# Mutating a minibinder against a MAPEG family protein

The target was a MAPEG family protein from Gemmatimonadota.

Target sequence: MEGVAMSSYSLALVAAWFVLGQARIVLTSKLVEHRIDRPDPSQALAFTRAAVAARRDAANYDAQGRRLLPWYVAVARTYWALVTGVCGWAIYHV

Starting minibinder: NKEERKLLKSLLKIFLYFNIYRLFFIKEKRDDDDDDAEIINAVYQQIILYAFFIYILQYIESQ

Co-folded model of the target and the binder:
């Protein structure tokens, strides 16, 4: 344990969390614009396998949406992995 | 570590307020004609998570 290196690490992680979060929101917004059918609003918060698969299925998007989709998947996976790690660390230290 | 937590909490508050402004802007712009629940919920998730982490940091400080 050390002050300087851990301090830089913590700030960098929170900054990455913010950047990834904003990127995820922007990509979500753009993908919604390019979705062929409007998603069911009751599935907006759903973390079910079907809802997650539908958001990541290229068949549900037009050509522009399909270009963005790999970026969305990468960002979303990285974002939730980071959230899990950060929140788990915080809970461990309570 | 206390100074690091203070810096971190300040940064999280800034990020929290940014997301609250974004949510307000989205709701104002999309008043009642388009149900973009996925976008609104994505921003809401950010707000909840930052508020939770700020709360945890404040709890640790009070102990």
């Amino acid at each position: 344990m050390e002050g300087v290196a851990m301090s830089s690490y913590s700030l960098a992680l929170v900054a990455a969390w913010f950047v990834l979060g904003q990127a995820r929101i922007v990509l979500t917004s753009k993908l919604v614009e390019h979705r062929i059918d409007r998603p069911d609003p009751s599935q907006a918060l759903a973390f079910t396998r079907a809802a997650v698969a539908a958001r990541r299925d290229a068949a549900n998007y037009d050509a522009q949406g399909r270009r963005l989709l790999p970026w969305y998947v990468a960002v979303a996976r990285t974002y939730w992995a980071l959230v899990t790690g950060v929140c788990g660390w915080a809970i461990y230290h309570v | 570590n206390k100074e690091e937590r203070k810096l971190l909490k300040s940064l999280l508050k800034i990020f929290l307020y940014f997301n609250i402004y974004r949510l307000f802007f989205i709701k104002e712009k999309r008043d009642d004609d388009d149900d973009d629940a996925e976008i609104i919920n994505a921003v809401y998730q950010q707000i909840i998570l930052y508020a939770f982490f700020i709360y945890i940091l404040q709890y640790i400080e009070s102990q």

All structures and outcomes here were computed rather than measured, so every statement about binding is a prediction.

## E38D and Q46D

The first mutant, E38D with Q46D, scored above the starting design. In the binder's second helix, Asp38 kept glutamate's salt bridge to target Arg35 and added one to Arg55. Asp46 retained glutamine's hydrogen bond to target Tyr79 and gained another to Trp17. Short carboxylates appeared to suit these charged and hydrogen-donating partners, though neither mutation could be credited alone. Both were carried forward.

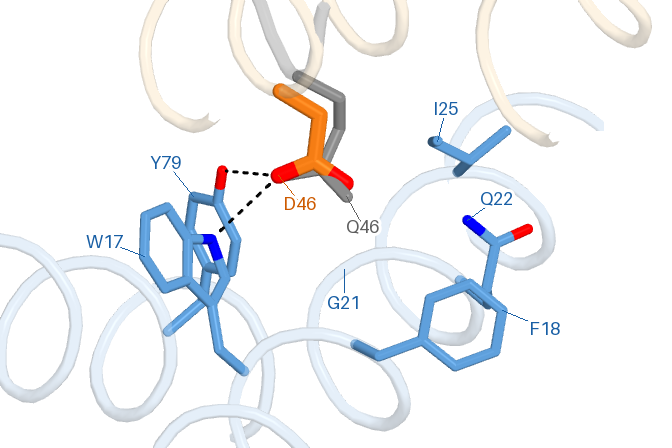
Q46D beside target Trp17 and Tyr79, with the old side chain gray, the new one orange and target residues blue. Throughout, dashed lines are the polar contacts of just the one model drawn; only those that persist from model to model count as bonds in the text.

## R22L

R22L, in the first helix, was superior by the score and was kept. Arginine had hydrogen-bonded to target Gln22 and rested against Ile25, whereas leucine only grazed them. Binder Asp46 also lost its bond to Trp17. The contacts did not explain the gain, although removing a charge beside nonpolar Ile25 may have helped.

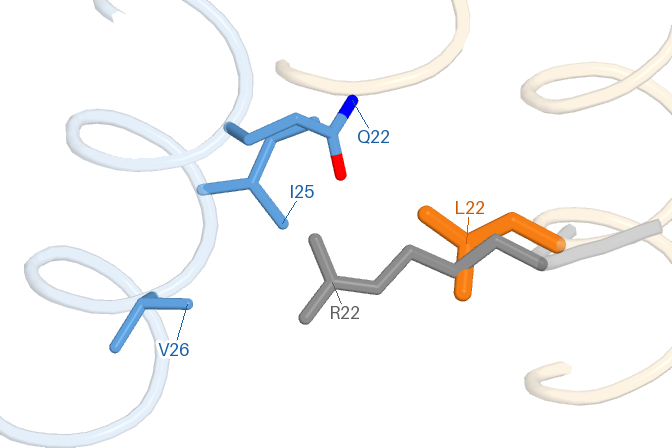
R22L near target Gln22, Ile25 and Val26.

## Y50L, Y59H and I60V

Combining Y50L, Y59H and I60V scored below the best design so far. Leu50 still met target Trp17, and His59 and Val60 still met Val94. All three side chains were smaller, so they may have covered this nonpolar surface less well. The mutant was dropped.

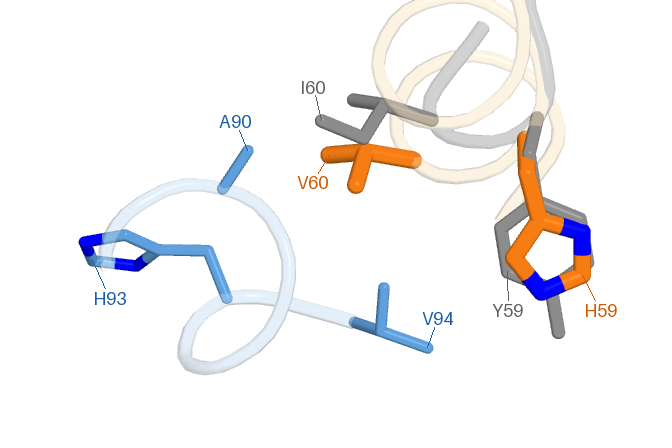
I60V and Y59H near target Ala90, His93 and Val94.

## I39L and V43A

With I39L and V43A, the design fell far below the best so far. Leu39 preserved contact with target Ser29 and also reached Ile25, but Ala43 hardly met Ile25, which valine had covered. Lost hydrophobic bulk at binder position 43 was a plausible cause, though the pair was not separated. Neither was kept.

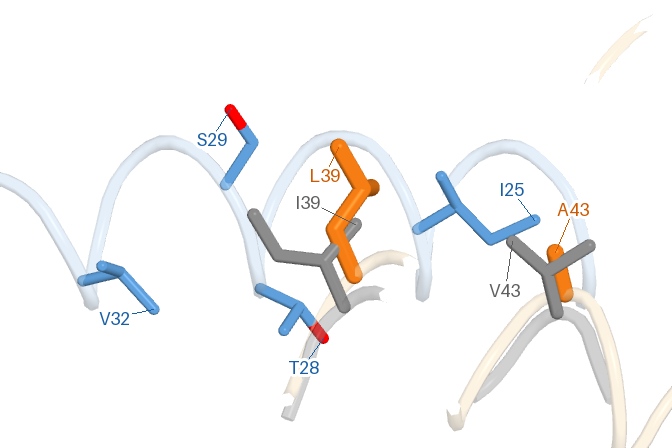
I39L and V43A alongside target Ile25, Thr28 and Ser29.

## A42D

A42D scored about level with the best design so far and was not adopted. Aspartate preserved alanine's backbone hydrogen bond to target Arg24, adding salt bridges to Arg24 and Arg55 and a hydrogen bond to Thr28. The cost of stripping water from a charged group may have offset these gains.

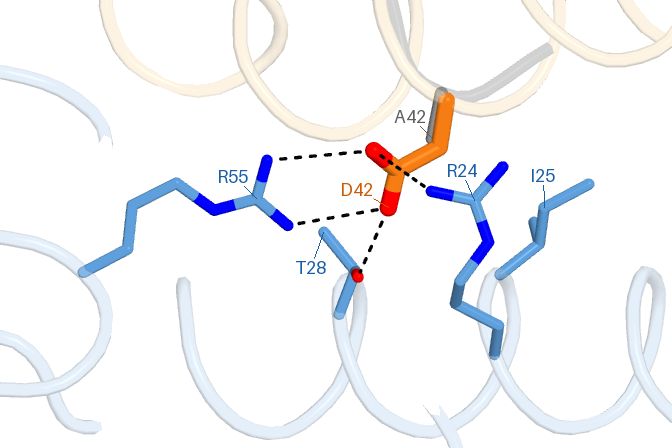
A42D among target Arg24, Thr28 and Arg55.

## L12W, A42W and D46M

The mutant carrying L12W, A42W and D46M was far inferior by the score and was discarded. It could not be placed reliably on the target, so its contacts were unknown. Previously, Leu12 had touched target Val14, Ala42 had bonded to Arg24 through its backbone, and Asp46 had bonded to Tyr79. Crowding by tryptophan and loss of the carboxylate were both possible causes.

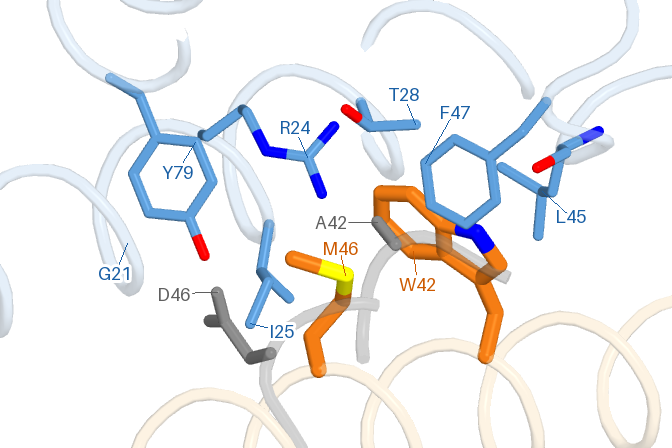
D46M and A42W near target Arg24, Ile25, Thr28 and Tyr79.

## N19D and F52Y

N19D with F52Y left the score essentially unchanged. Asp19 hydrogen-bonded to target Gln22 as asparagine had. Tyr52 only brushed target Cys87 and Ile91, where phenylalanine had sat closely, and its hydroxyl made no recorded bond there. Neither mutation was retained.

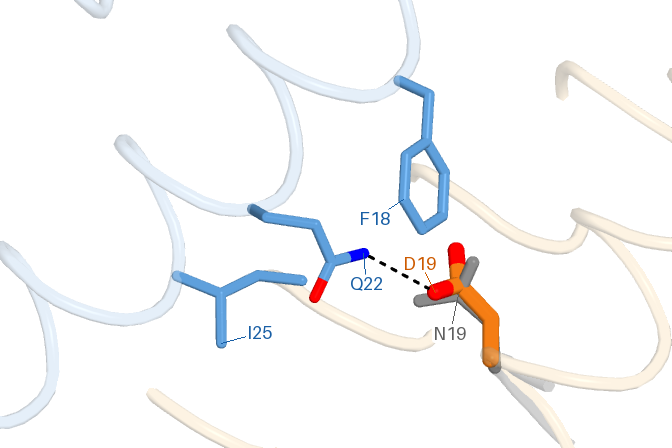
N19D near target Phe18, Gln22 and Ile25.

## L8I and N41S

Together, L8I and N41S scored above the best design so far, and both were carried forward. In the first helix, Ile8 kept leucine's contacts with target Ser10 and Val14 and added Leu11. Ser41 had only slight contact with target Ala46, which asparagine had leaned against. A closer hydrophobic fit at position 8 was one possible explanation, but the serine's share was unknown.

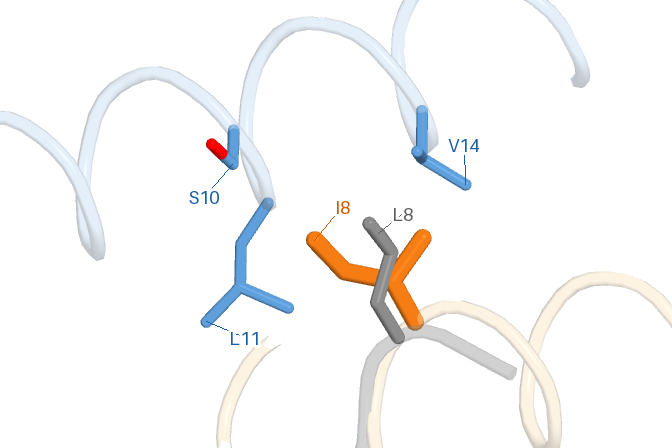
L8I against target Ser10, Leu11 and Val14.

## D46M

On its own, D46M scored far below the best design so far and was rejected. No dependable binding arrangement emerged. Aspartate, like the original glutamine, had hydrogen-bonded to the hydroxyl of target Tyr79, a role that methionine fills poorly. This mutation could therefore have sufficed to sink the earlier triple mutant containing it.

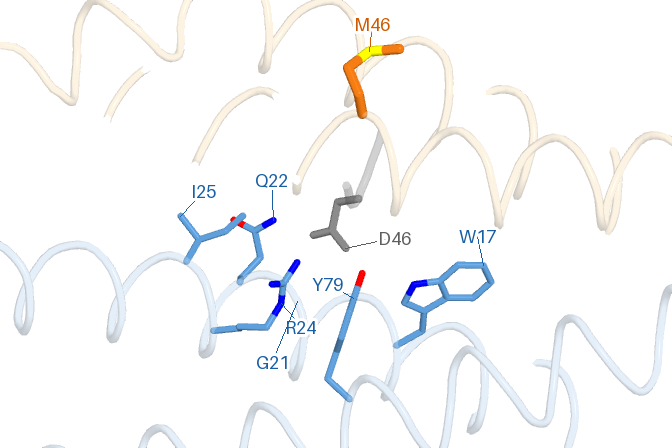
D46M laid onto the earlier design's pose, near target Trp17, Arg24 and Tyr79.

## E4L and D46Y

Pairing E4L with D46Y proved far inferior by the score, and neither was kept. Glu4 had touched target Ser7 and Asp46 had bonded to Tyr79, but the mutant's placement was too uncertain to show new contacts. Tyrosine can hydrogen-bond, yet its ring may have been too bulky for position 46. A contribution from Leu4 could not be excluded.

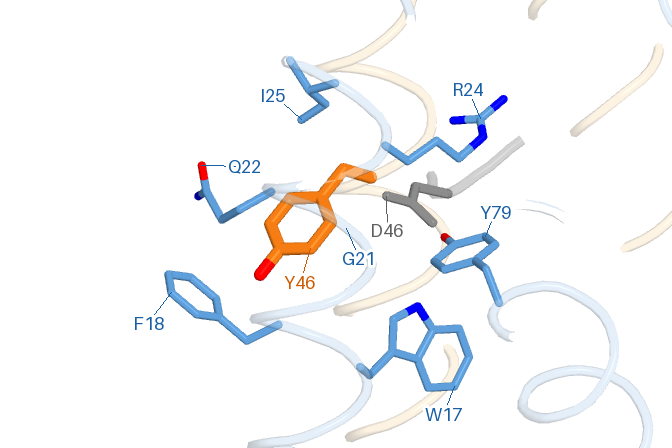
D46Y near target Trp17, Gly21, Arg24 and Tyr79.

## E4R and L12D

E4R with L12D also scored far below the best design so far and was dropped. The prediction gave no trustworthy complex. Leu12 had lain against target Val14 and Trp17, a hydrophobic setting likely to penalize aspartate. The charge reversal at position 4, beside target Ser7, might have contributed too.

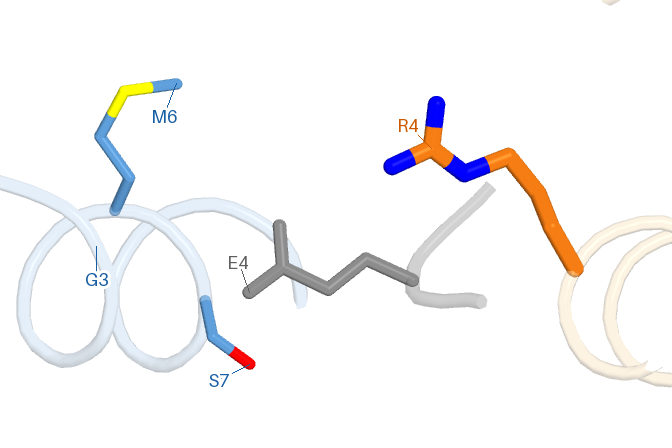
E4R laid onto the earlier design's pose, near target Gly3, Met6 and Ser7.

## L22M and D38G

Introducing L22M and D38G put the score far below the best design so far. Met22, like leucine, only skimmed target Gln22 and Ile25. Gly38 gave up aspartate's salt bridges to target Arg35 and Arg55, and glycine also tends to destabilize helices. D38G was thus the likelier cause, and both mutations were discarded.

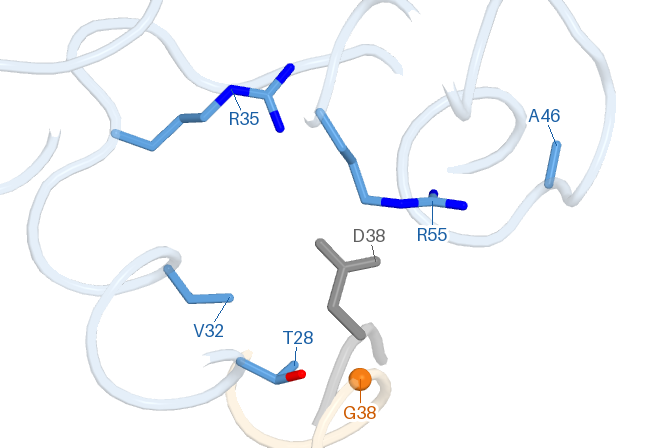
D38G near target Thr28, Arg35 and Arg55.

## V43E, Y50L and I60F

The combination of V43E, Y50L and I60F was far inferior by the score and was set aside. Its position on the target remained unresolved. Val43 had contacted target Ile25, Tyr50 had met Trp17, and Ile60 had met His93 and Val94. A charge facing Ile25 was a reasonable suspect, as were a lost ring at position 50 and added bulk at 60.

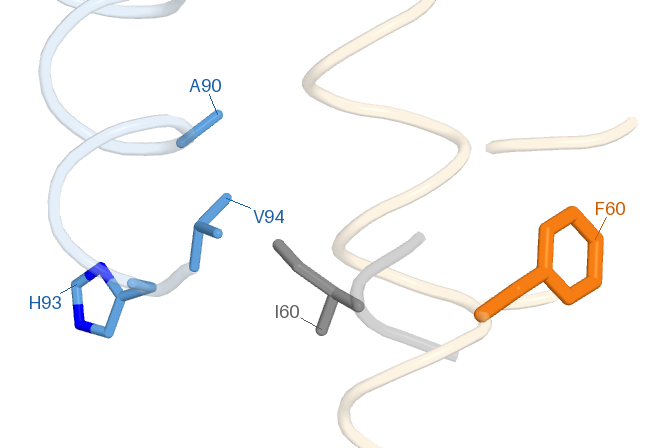
I60F laid onto the earlier design's pose, near target Ala90, His93 and Val94.

## A42P

A42P scored below the best design so far, so alanine stayed. Proline touched target Ile25 and Thr28, but the backbone hydrogen bond to Arg24 disappeared, as did the salt bridge from binder Asp38 to target Arg55. Proline may have distorted the second helix, whereas alanine and aspartate had both preserved that backbone bond.

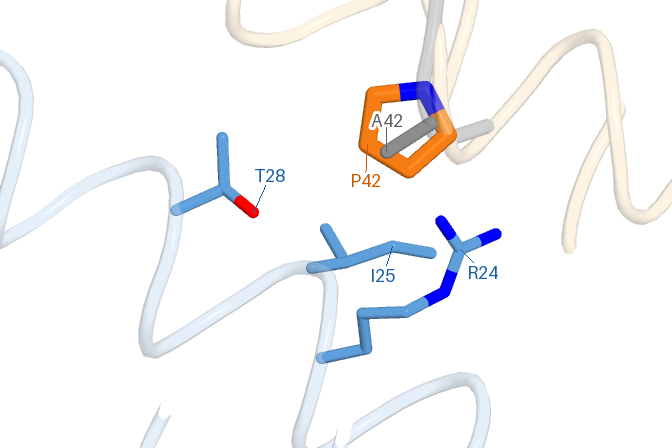
A42P beside target Arg24, Ile25 and Thr28.

## E4H, V43I and Y59I

E4H, V43I and Y59I together were superior by the score, and all were carried forward. His4 maintained glutamate's contact with target Ser7 and added a hydrogen bond to Ser10. Ile43 offered a larger nonpolar side chain to target Ile25, while Ile59 took tyrosine's place against Val94. Binder Asp46 also regained its bond to Trp17. Any of these could have contributed.

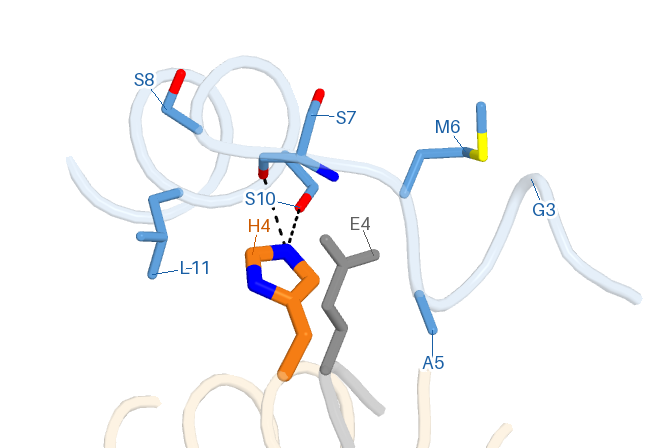
E4H near target Ser7, Ser10 and Leu11.

## H4E and F53V

H4E with F53V scored roughly even with the best design so far and was not retained. Glu4 exchanged histidine's hydrogen bond to target Ser10 for one to the backbone of Ser7. Val53 still touched target Trp17 but lost phenylalanine's reach to Val86, Cys87 and Ala90. The contacts did not explain why this loss cost so little.

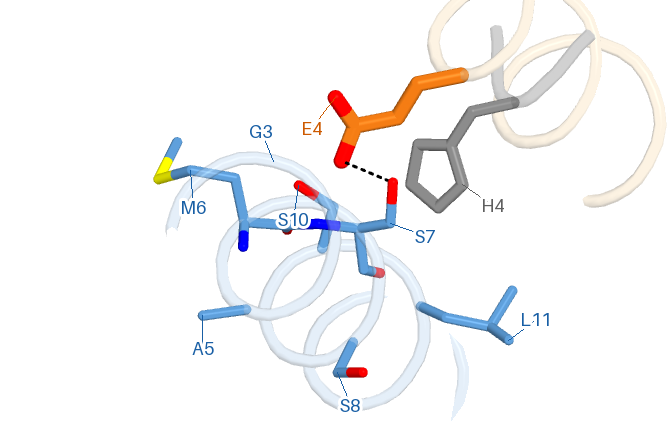
H4E near target Ser7 and Ser10.

## A42D and L49H

The score was again little changed by A42D with L49H. Asp42 once more formed salt bridges to target Arg24 and Arg55. His49 kept leucine's contacts with target Trp80 and Val83 and hydrogen-bonded to Tyr79, while binder Asp46 lost its bond to Trp17. The added polar contacts brought no clear benefit, and neither mutation was adopted.

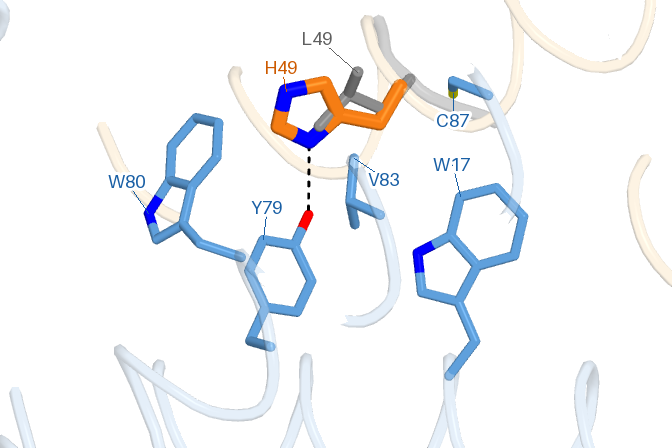
L49H among target Tyr79, Trp80 and Val83.

## The final design

The best design overall carried E4H, L8I, R22L, E38D, N41S, V43I, Q46D and Y59I. It scored far above the start, with a confidently predicted interface.

Final sequence: NKEHRKLIKSLLKIFLYFNIYLLFFIKEKRDDDDDDADIISAIYQDIILYAFFIYILQIIESQ

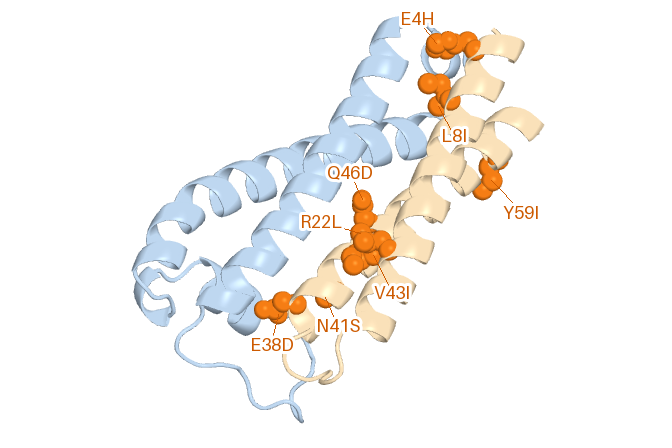
The final complex, with the target pale blue, the binder pale orange and side chains that differ from the start shown as orange spheres.

## What this target wants from a binder

The predictions favored a largely hydrophobic face across both helices, with a few well-placed polar groups. The clearest requirement was a compact hydrogen-bonding residue at binder position 46, facing target Tyr79 and Trp17. An acid at 38, best supported as aspartate, complemented target Arg35 and Arg55. Position 42 accepted alanine or aspartate, both preserving the backbone bond to target Arg24, and leucine was preferred to arginine at 22.

Evidence elsewhere came from combined mutations or modelled contacts. It favored aliphatic residues at binder positions 8 and 12 against target Val14, valine or isoleucine at 43 against Ile25, tyrosine at 50 against Trp17, and isoleucines at 59 and 60 against Val94. Binder Phe15 and Phe18 covered target Phe18, while positions 49, 52 and 53 lined the helix bearing Trp80 and Cys87 and tolerated some substitution.

The predictions argued most directly against methionine at 46 and proline at 42. They also cautioned against tyrosine at 46, glycine at 38, alanine at 43, and tryptophan at 12 or 42, and against acids at 12 or 43. Extra salt bridges alone did not guarantee stronger predicted binding.